Response regulator from Rickettsiella (the sequence may be one domain of it): MTSIKLLVVEDTAIARKIIQVTLAPLGYSIDMTVDGKEAIKLFTENSYDFVFMDLGLPDMNGIEVTKKLRKLEKERGSSIIPIVALTAHHTEEDKDRGLAVGMQEFILKPLSKEVAQATINKYVNKE
Starting binder, a 65-residue minibinder: SNEDERKFARFLEKFKKKVAKIRKEAASRDDAKRRITRVFQEDIGDAKEVMPDEEERKAFLNVFL

Predicted complex (target, then binder):
Amino acid sequence: MTSIKLLVVEDTAIARKIIQVTLAPLGYSIDMTVDGKEAIKLFTENSYDFVFMDLGLPDMNGIEVTKKLRKLEKERGSSIIPIVALTAHHTEEDKDRGLAVGMQEFILKPLSKEVAQATINKYVNKE
Amino acid sequence: SNEDERKFARFLEKFKKKVAKIRKEAASRDDAKRRITRVFQEDIGDAKEVMPDEEERKAFLNVFL
């Protein structure tokens, strides 16, 4: 019985620590990475069930990373993996751009255990 | 260590509750940021116990701003 496998893209060590501590009780398999280049590499090399994507990455915007991941999925003929944005704040413009490139929704930081569980359950196929 | 992680988790949960209350009650985004910063400074002793490094504490606070 394999657990749901998450990819978390978050550039600062403390932000990753916050997420790790928050999600630890939920029993997911979690890969964490620090920038868009590594996120794309991990996504190419692995099978994930769900992605939490920080928008403010050092090398590229998380919205642009999502656009690249959706292109990868199309090129490979693979399933569309749920991608949810994490942000300290957002404008309606940021939300519209994120949804247009294929993000499922936007969540304000800090991510809570309850919100994480509910969001993952909402989008991950349970079959 | 597990004890260090438990201390951090307790601090984090207490701080998250304060932030949630501030965001619900604040008059504006700038008001929320100011109040979050103030509460963090009021709790600086507890913050230092779990985050001894000043740059780590600044980065922690920035997650919520």

The structures and binding effects described here are all computed predictions; nothing was measured in a lab.

### Design 1: p.Phe8Glu + p.Ala9Tyr

p.Phe8Glu + p.Ala9Tyr appeared strongly detrimental to predicted binding, so the starting design remained the running best. Both positions sit on the binder's helix 1. Phe8 had packed against the target's Ile14, Lys17, Ile18 and Val21, while Ala9 made only slight contact with Val21. The model could not place the variant reliably, so its new contacts can't be read. A likely reason is that glutamate's charge suited this mostly greasy patch poorly, though the larger Tyr9 may have contributed.

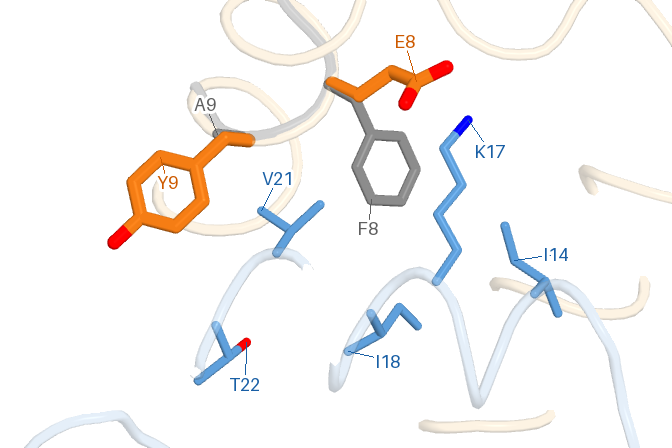
Close-up of p.Phe8Glu + p.Ala9Tyr, laid onto the earlier design's pose, with the old side chains gray, the new ones orange and target residues Ile14, Lys17, Ile18, Val21 and Thr22 blue. Dashes in these pictures mark polar contacts in a single prediction; some don't hold up in repeat predictions, and the text doesn't count them.

### Design 2: p.Arg29Gln + p.Phe60Ile + p.Val63Phe + p.Phe64Tyr

Looked at p.Arg29Gln + p.Phe60Ile + p.Val63Phe + p.Phe64Tyr next. Predicted call: greatly reduced binding, with the starting design still the running best. Arg29, on helix 2, had hydrogen-bonded to the target's His89 and packed on it. The other three positions line helix 3: Phe60 covered Ile14 and Ile18, Val63 covered Ala15 and Ile18, and Phe64 covered Ile18 and Pro110. No dependable arrangement emerged for the variant. Changing three neighboring side chains' sizes or polarity at once may have upset the packing, but the blame can't be divided among them.

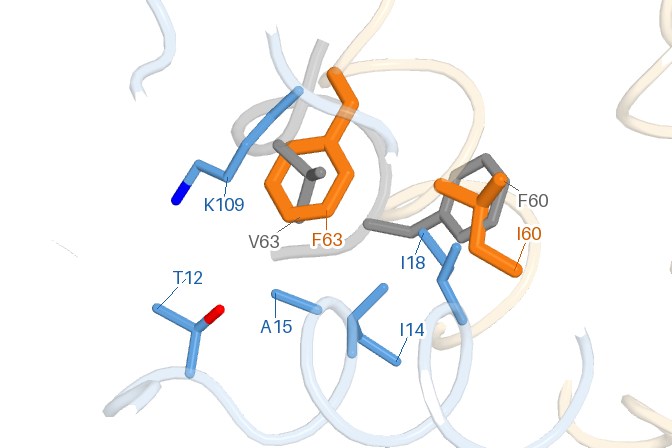
Close-up of p.Val63Phe and p.Phe60Ile, with target residues Thr12, Ile14, Ala15, Ile18 and Lys109.

### Design 3: p.Leu12Met + p.Glu56Tyr

Predicted affinity for the p.Leu12Met + p.Glu56Tyr variant went down sharply, and the starting design stayed in front. Leu12, on helix 1, had packed on the target's Ile18. Glu56, on helix 3, had packed on Ile14. With no trustworthy pose for the variant, the contacts don't explain the size of the drop. Leucine to methionine is a mild change, whereas glutamate to tyrosine swaps a negative charge for a bulky aromatic ring, so position 56 is the more natural suspect. That is only a guess, since the two were never separated.

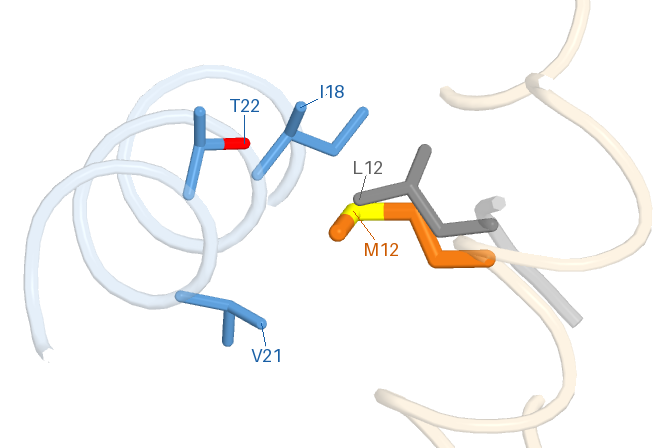
Close-up of p.Leu12Met, with target residues Ile18, Val21 and Thr22.

### Design 4: p.Ala9Met + p.Arg23Glu + p.Arg29His + p.Phe60His

With p.Ala9Met + p.Arg23Glu + p.Arg29His + p.Phe60His, the association of this binder with the target was predicted to deteriorate badly. The starting design was kept. On helix 1, Ala9 had made light contact with the target's Val21, and the Arg23 side chain had hydrogen-bonded to the backbone of Lys109. Arg29 on helix 2 had held His89, and Phe60 on helix 3 had packed on Ile14 and Ile18. The variant's placement was too uncertain to interpret. Histidine is more polar than phenylalanine, which probably made it a poorer partner for two isoleucines, but three other substitutions came with it.

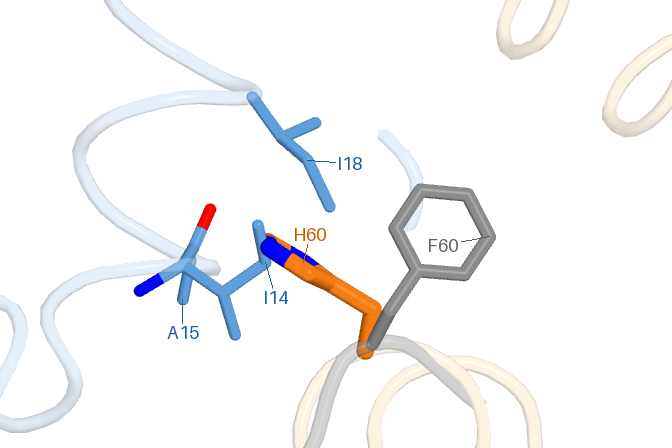
Close-up of p.Phe60His, laid onto the earlier design's pose, with target residues Ile14, Ala15 and Ile18.

### Design 5: p.Arg29Ser + p.Phe60Met + p.Val63Ile + p.Phe64Arg

p.Arg29Ser + p.Phe60Met + p.Val63Ile + p.Phe64Arg was predicted to diminish affinity, and the starting design remained the running best. This time the contacts could be read, in a shifted pose. Ser29 lost touch with the target's His89, Met60 kept Ile14 but not Ile18, and Arg64 only grazed Pro110. Ile63 held Ala15 and Ile18 and added Ile14. Elsewhere, Ala9 packed on Val21 and Glu56 formed a salt bridge with the target's Lys17, but Lys16 lost its contacts with Thr22, Pro110 and Leu111. Putting a charged arginine where phenylalanine had packed on Ile18 and Pro110 may have been part of the cost.

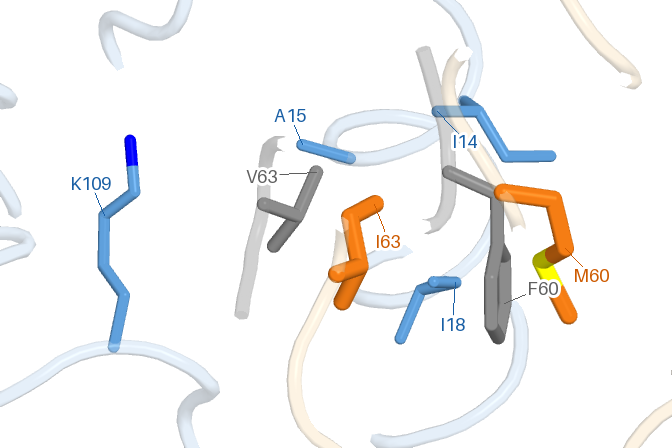
Close-up of p.Val63Ile and p.Phe60Met, with target residues Ile14, Ala15, Ile18 and Lys109.

### Design 6: p.Lys16Met + p.Gly45Pro

p.Lys16Met + p.Gly45Pro appeared beneficial to predicted binding, a plain improvement, and this design became the new running best. On helix 1, the Lys16 side chain had hydrogen-bonded to the target's Thr22 and to the backbone of Leu111, while also packing on Pro110. Met16 gave up both hydrogen bonds, kept Pro110 and added packing on Ser112. Position 45, on helix 2, touched nothing on the target before or after. The uncharged methionine perhaps suited the surface around Pro110 better than lysine did, though an indirect effect of Pro45 can't be excluded.

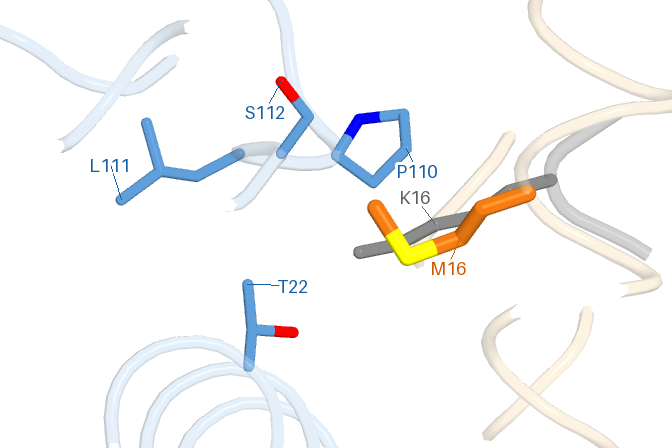
Close-up of p.Lys16Met, with target residues Thr22, Pro110, Leu111 and Ser112.

### Design 7: p.Ala9Ser + p.Leu12Ala + p.Arg23Lys + p.Val63Ala

Looked at p.Ala9Ser + p.Leu12Ala + p.Arg23Lys + p.Val63Ala next. Predicted call: much weaker binding, so the Met16/Pro45 design stayed the running best. Ser9 actually packed more firmly on the target's Val21 than Ala9 had. Ala12, however, lost Ile18 and only brushed Val21. Lys23 gave up arginine's hydrogen bond to the backbone of Lys109, keeping just faint contact with Lys109 and Pro110. On helix 3, Ala63 lost the packing on Ala15 and touched Ile18 and Lys109 only weakly. Trimming both Leu12 and Val63 to alanine probably left too little greasy surface against the target.

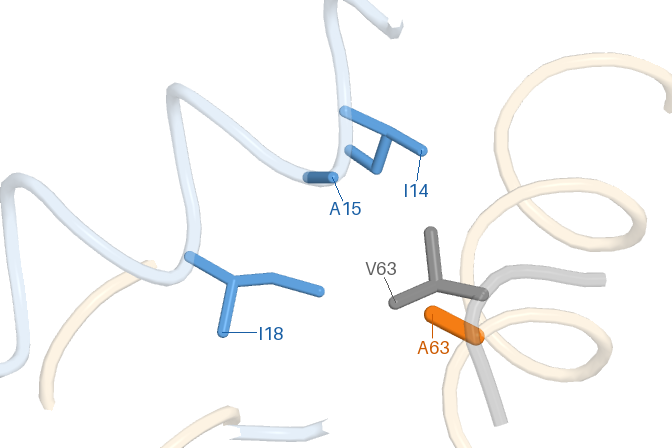
Close-up of p.Val63Ala, with target residues Ile14, Ala15 and Ile18.

### Design 8: p.Val19Ala + p.Arg23Tyr + p.Glu56Phe + p.Phe60Val

Predicted affinity for the p.Val19Ala + p.Arg23Tyr + p.Glu56Phe + p.Phe60Val variant went down by a large margin, leaving the running best unchanged. On helix 1, Val19 had lightly touched the target's Pro110, and Arg23 had hydrogen-bonded to the backbone of Lys109. On helix 3, Phe60 had packed on Ile14 and Ile18. Glu56 now did two jobs in the running best: it packed on Ile14 and formed a salt bridge with the target's Lys17. The variant gave no pose worth interpreting. Phenylalanine can't replace glutamate's negative charge, so losing that salt bridge may have hurt, alongside the other changes.

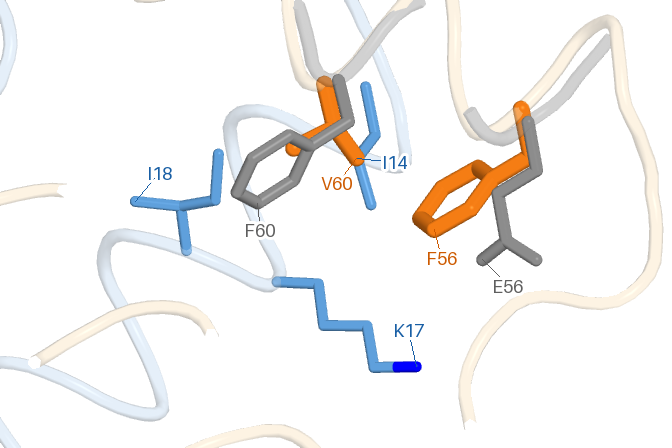
Close-up of p.Glu56Phe and p.Phe60Val, laid onto the earlier design's pose, with target residues Ile14, Lys17 and Ile18.

### Design 9: p.Glu5Met + p.Leu12Asn + p.Lys17Arg + p.Val19Ser

With p.Glu5Met + p.Leu12Asn + p.Lys17Arg + p.Val19Ser, the association of this binder with the target was predicted to improve, and the design became the new running best. All four substitutions lie on helix 1. Met5 packed on the target's Lys17 and Val21, where Glu5 had only grazed Val21. Asn12 gave up Ile18 but packed on Val21 and hydrogen-bonded to Thr22. Arg17 made no steady contact, as before, and Ser19 lost a faint touch on Pro110. Ala9 now packed on Val21, while Arg23 and Arg29 lost their hydrogen bonds to the Lys109 backbone and His89. Asparagine's polarity plausibly suited Thr22, but the gain belongs to the group.

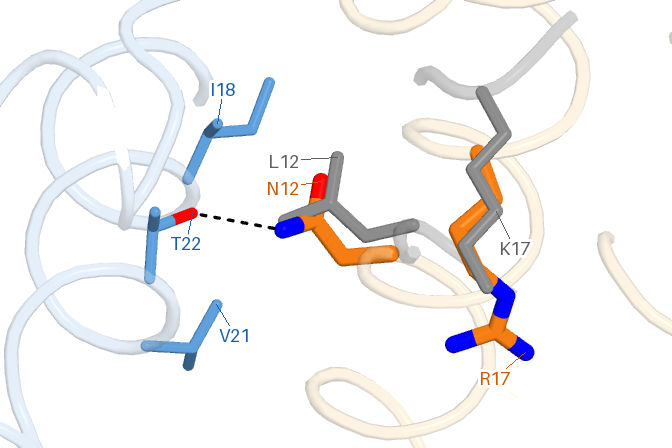
Close-up of p.Leu12Asn and p.Lys17Arg, with target residues Ile18, Val21 and Thr22.

### Design 10: p.Ala59Phe + p.Phe60Tyr + p.Val63Leu + p.Phe64Ile

p.Ala59Phe + p.Phe60Tyr + p.Val63Leu + p.Phe64Ile was predicted to diminish affinity, so design 9 remained the running best. These substitutions run along helix 3. Despite its size, Phe59 touched the target's Ile14 less firmly than Ala59 had. Tyr60 still packed on Ile14 and Ile18, and Ile64 still packed on Pro110. Leu63 gained Ile14 and kept Ala15 but lost Ile18 and Pro110. On helix 1, Asn12 lost its hydrogen bond to Thr22. The bulky ring at position 59 may have been a poor fit where a small alanine had sat close to the target.

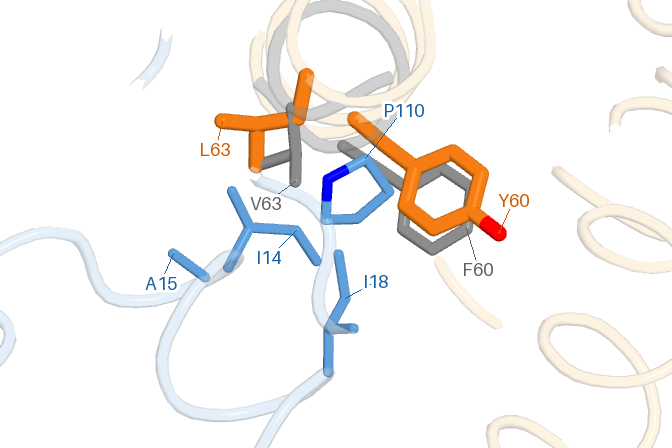
Close-up of p.Val63Leu and p.Phe60Tyr, with target residues Ile14, Ala15, Ile18 and Pro110.

### Design 11: p.Met16Tyr + p.Ala59Leu + p.Val63Lys + p.Phe64Ile

p.Met16Tyr + p.Ala59Leu + p.Val63Lys + p.Phe64Ile appeared severely detrimental to predicted binding, and design 9 was kept. In that running best, Met16 and Phe64 both packed on the target's Pro110, Ala59 packed on Ile14, and Val63 covered Ala15, Ile18 and Pro110. The variant's pose was unreliable, so none of these contacts can be traced onward. Lysine's charge was probably unwelcome at position 63, where valine had faced greasy neighbors, but the other three changes share the suspicion.

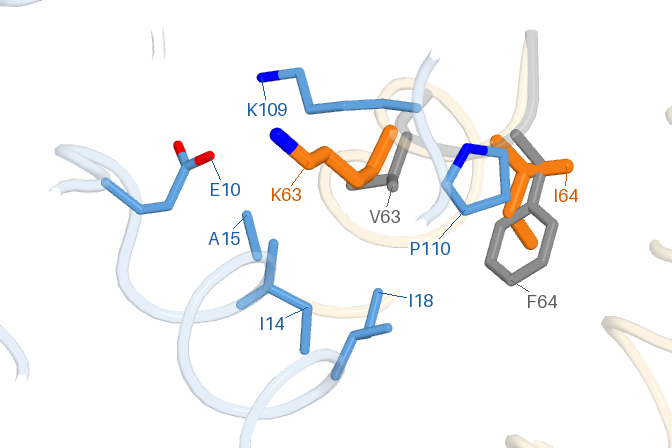
Close-up of p.Val63Lys and p.Phe64Ile, laid onto the earlier design's pose, with target residues Glu10, Ile14, Ala15, Ile18, Lys109 and Pro110.

### Design 12: p.Asn12Gln + p.Arg23Phe + p.Glu56Leu + p.Val63Ala

Looked at p.Asn12Gln + p.Arg23Phe + p.Glu56Leu + p.Val63Ala next. Predicted call: sharply reduced binding, with no change to the running best. Asn12 had packed on the target's Val21 and hydrogen-bonded to Thr22, Arg23 had only skimmed Pro110, and Val63 had covered Ala15, Ile18 and Pro110. Glu56 had joined Ile14 packing to a salt bridge with the target's Lys17. No confident structure came back. Leucine is uncharged and can't keep that salt bridge, which may account for some of the loss.

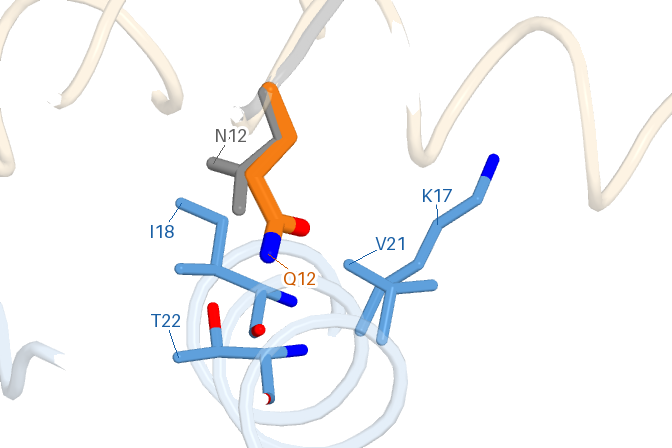
Close-up of p.Asn12Gln, laid onto the earlier design's pose, with target residues Lys17, Ile18, Val21 and Thr22.

### Design 13: p.Phe8Tyr + p.Asn12Gly + p.Glu56Gln + p.Phe64Tyr

Predicted affinity for the p.Phe8Tyr + p.Asn12Gly + p.Glu56Gln + p.Phe64Tyr variant fell heavily, and design 9 held its place. Phe8 had packed on the target's Ile14, Lys17, Ile18 and Val21, and Phe64 on Pro110. Asn12 had reached Val21 and Thr22, and Glu56 had engaged Ile14 and Lys17. The variant's interface could not be resolved. Glycine has no side chain to hydrogen-bond with Thr22, a probable cost, though how much each substitution mattered is unknown.

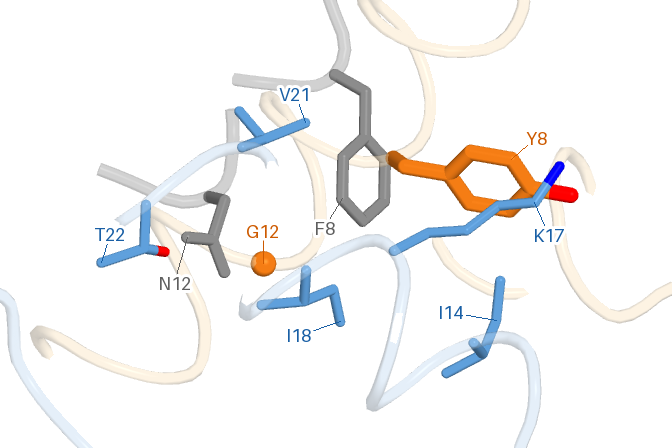
Close-up of p.Phe8Tyr and p.Asn12Gly, with target residues Ile14, Lys17, Ile18, Val21 and Thr22.

### Design 14: p.Phe8Ile + p.Ala9Gly + p.Ala59Ser + p.Phe64Leu

With p.Phe8Ile + p.Ala9Gly + p.Ala59Ser + p.Phe64Leu, the association of this binder with the target was predicted to deteriorate greatly. Design 9 stayed the running best. Phe8 had spanned the target's Ile14, Lys17, Ile18 and Val21, Ala9 had packed on Val21, Ala59 on Ile14, and Phe64 on Pro110. The model offered no firm placement for the replacements. Isoleucine and leucine are greasy too, but smaller and without an aromatic ring, so greasiness alone may not have been enough at positions 8 and 64.

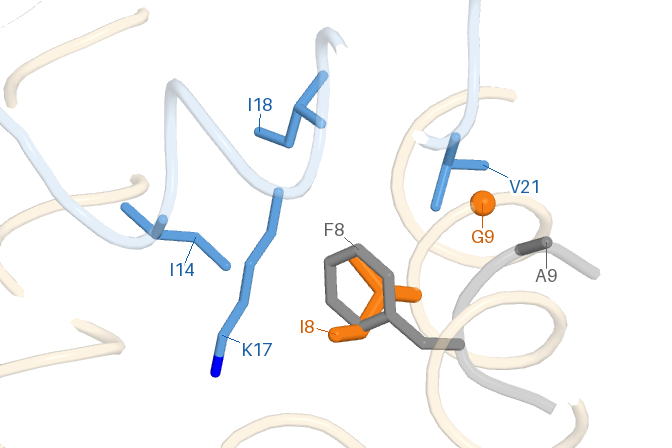
Close-up of p.Phe8Ile and p.Ala9Gly, with target residues Ile14, Lys17, Ile18 and Val21.

### Design 15: p.Arg29Leu + p.Glu56Arg + p.Phe60Ile + p.Phe64Pro

p.Arg29Leu + p.Glu56Arg + p.Phe60Ile + p.Phe64Pro was predicted to diminish affinity drastically, and the running best did not change. Arg29 had barely met the target's His89, so it had little contact to lose. On helix 3, Phe60 had packed on Ile14 and Ile18, Phe64 on Pro110, and Glu56 on Ile14 with its salt bridge to the target's Lys17. Once more the pose was too doubtful to read. Arg56 would have placed a positive charge near the positive Lys17, a likely source of repulsion among several possible causes.

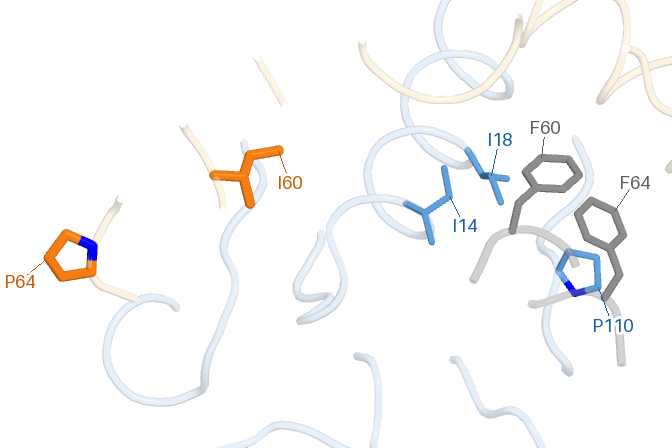
Close-up of p.Phe64Pro and p.Phe60Ile, laid onto the earlier design's pose, with target residues Ile14, Ile18 and Pro110.

### Design 16: p.Met16Ile + p.Val39Thr

p.Met16Ile + p.Val39Thr appeared detrimental to predicted binding, a plain loss, so design 9 was retained. Met16 had packed on the target's Pro110; Ile16 packed on Ser112 instead. Position 39, on helix 2, made no steady target contact with either residue. Arg29 regained its hydrogen bond to His89 and packed there again, yet the prediction still worsened. Isoleucine is shorter than methionine, which may be why contact with Pro110 was lost, though Thr39 could have acted indirectly.

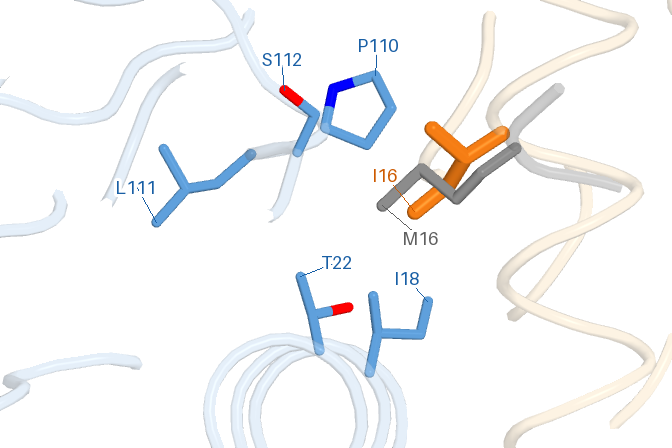
Close-up of p.Met16Ile, with target residues Ile18, Thr22, Pro110, Leu111 and Ser112.

### The best design

Design 9 finished as the overall best, predicted to bind far better than the starting design. It carries p.Glu5Met, p.Leu12Asn, p.Lys16Met, p.Lys17Arg, p.Val19Ser and p.Gly45Pro.

Final binder: SNEDMRKFARFNEKFMRKSAKIRKEAASRDDAKRRITRVFQEDIPDAKEVMPDEEERKAFLNVFL

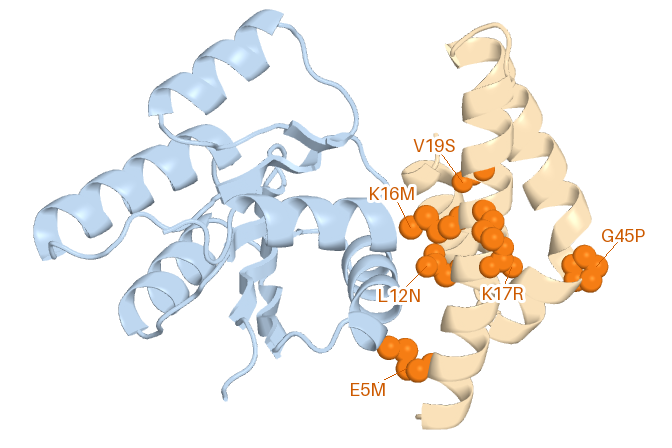
The whole final complex, with the target pale blue, the binder pale orange and the side chains that differ from the start shown as orange spheres.

### What this target wants from a binder

The predictions favor a greasy core with a few well-placed polar contacts. Phe8 and Phe60 cover the target's Ile14 and Ile18, and Phe64 packs on Pro110. Every replacement tried at these positions came in a losing group, including tyrosine and smaller greasy residues, so keeping phenylalanine is the safest reading. Val63 also looks worth keeping: larger, smaller and charged replacements all accompanied losses. Small alanines are favored at 9 and 59, near Val21 and Ile14.

At the edge, position 56 favors glutamate, which can pair with the target's Lys17; aromatic, greasy, neutral polar and positively charged replacements all sat in losing groups. Asparagine at 12 suits Val21 and Thr22, and methionine is favored at 5 and 16. At 16, lysine, tyrosine and isoleucine all fared worse in their respective comparisons.

The predictions advise against placing charge in the greasy core, trimming its side chains, or removing Glu56. Hydrogen bonds from Arg23 and Arg29 seem less essential, since the best design lacks them, but no replacement there was shown to help. Most substitutions were tested in groups, so these are preferences for whole combinations more than verdicts on single residues.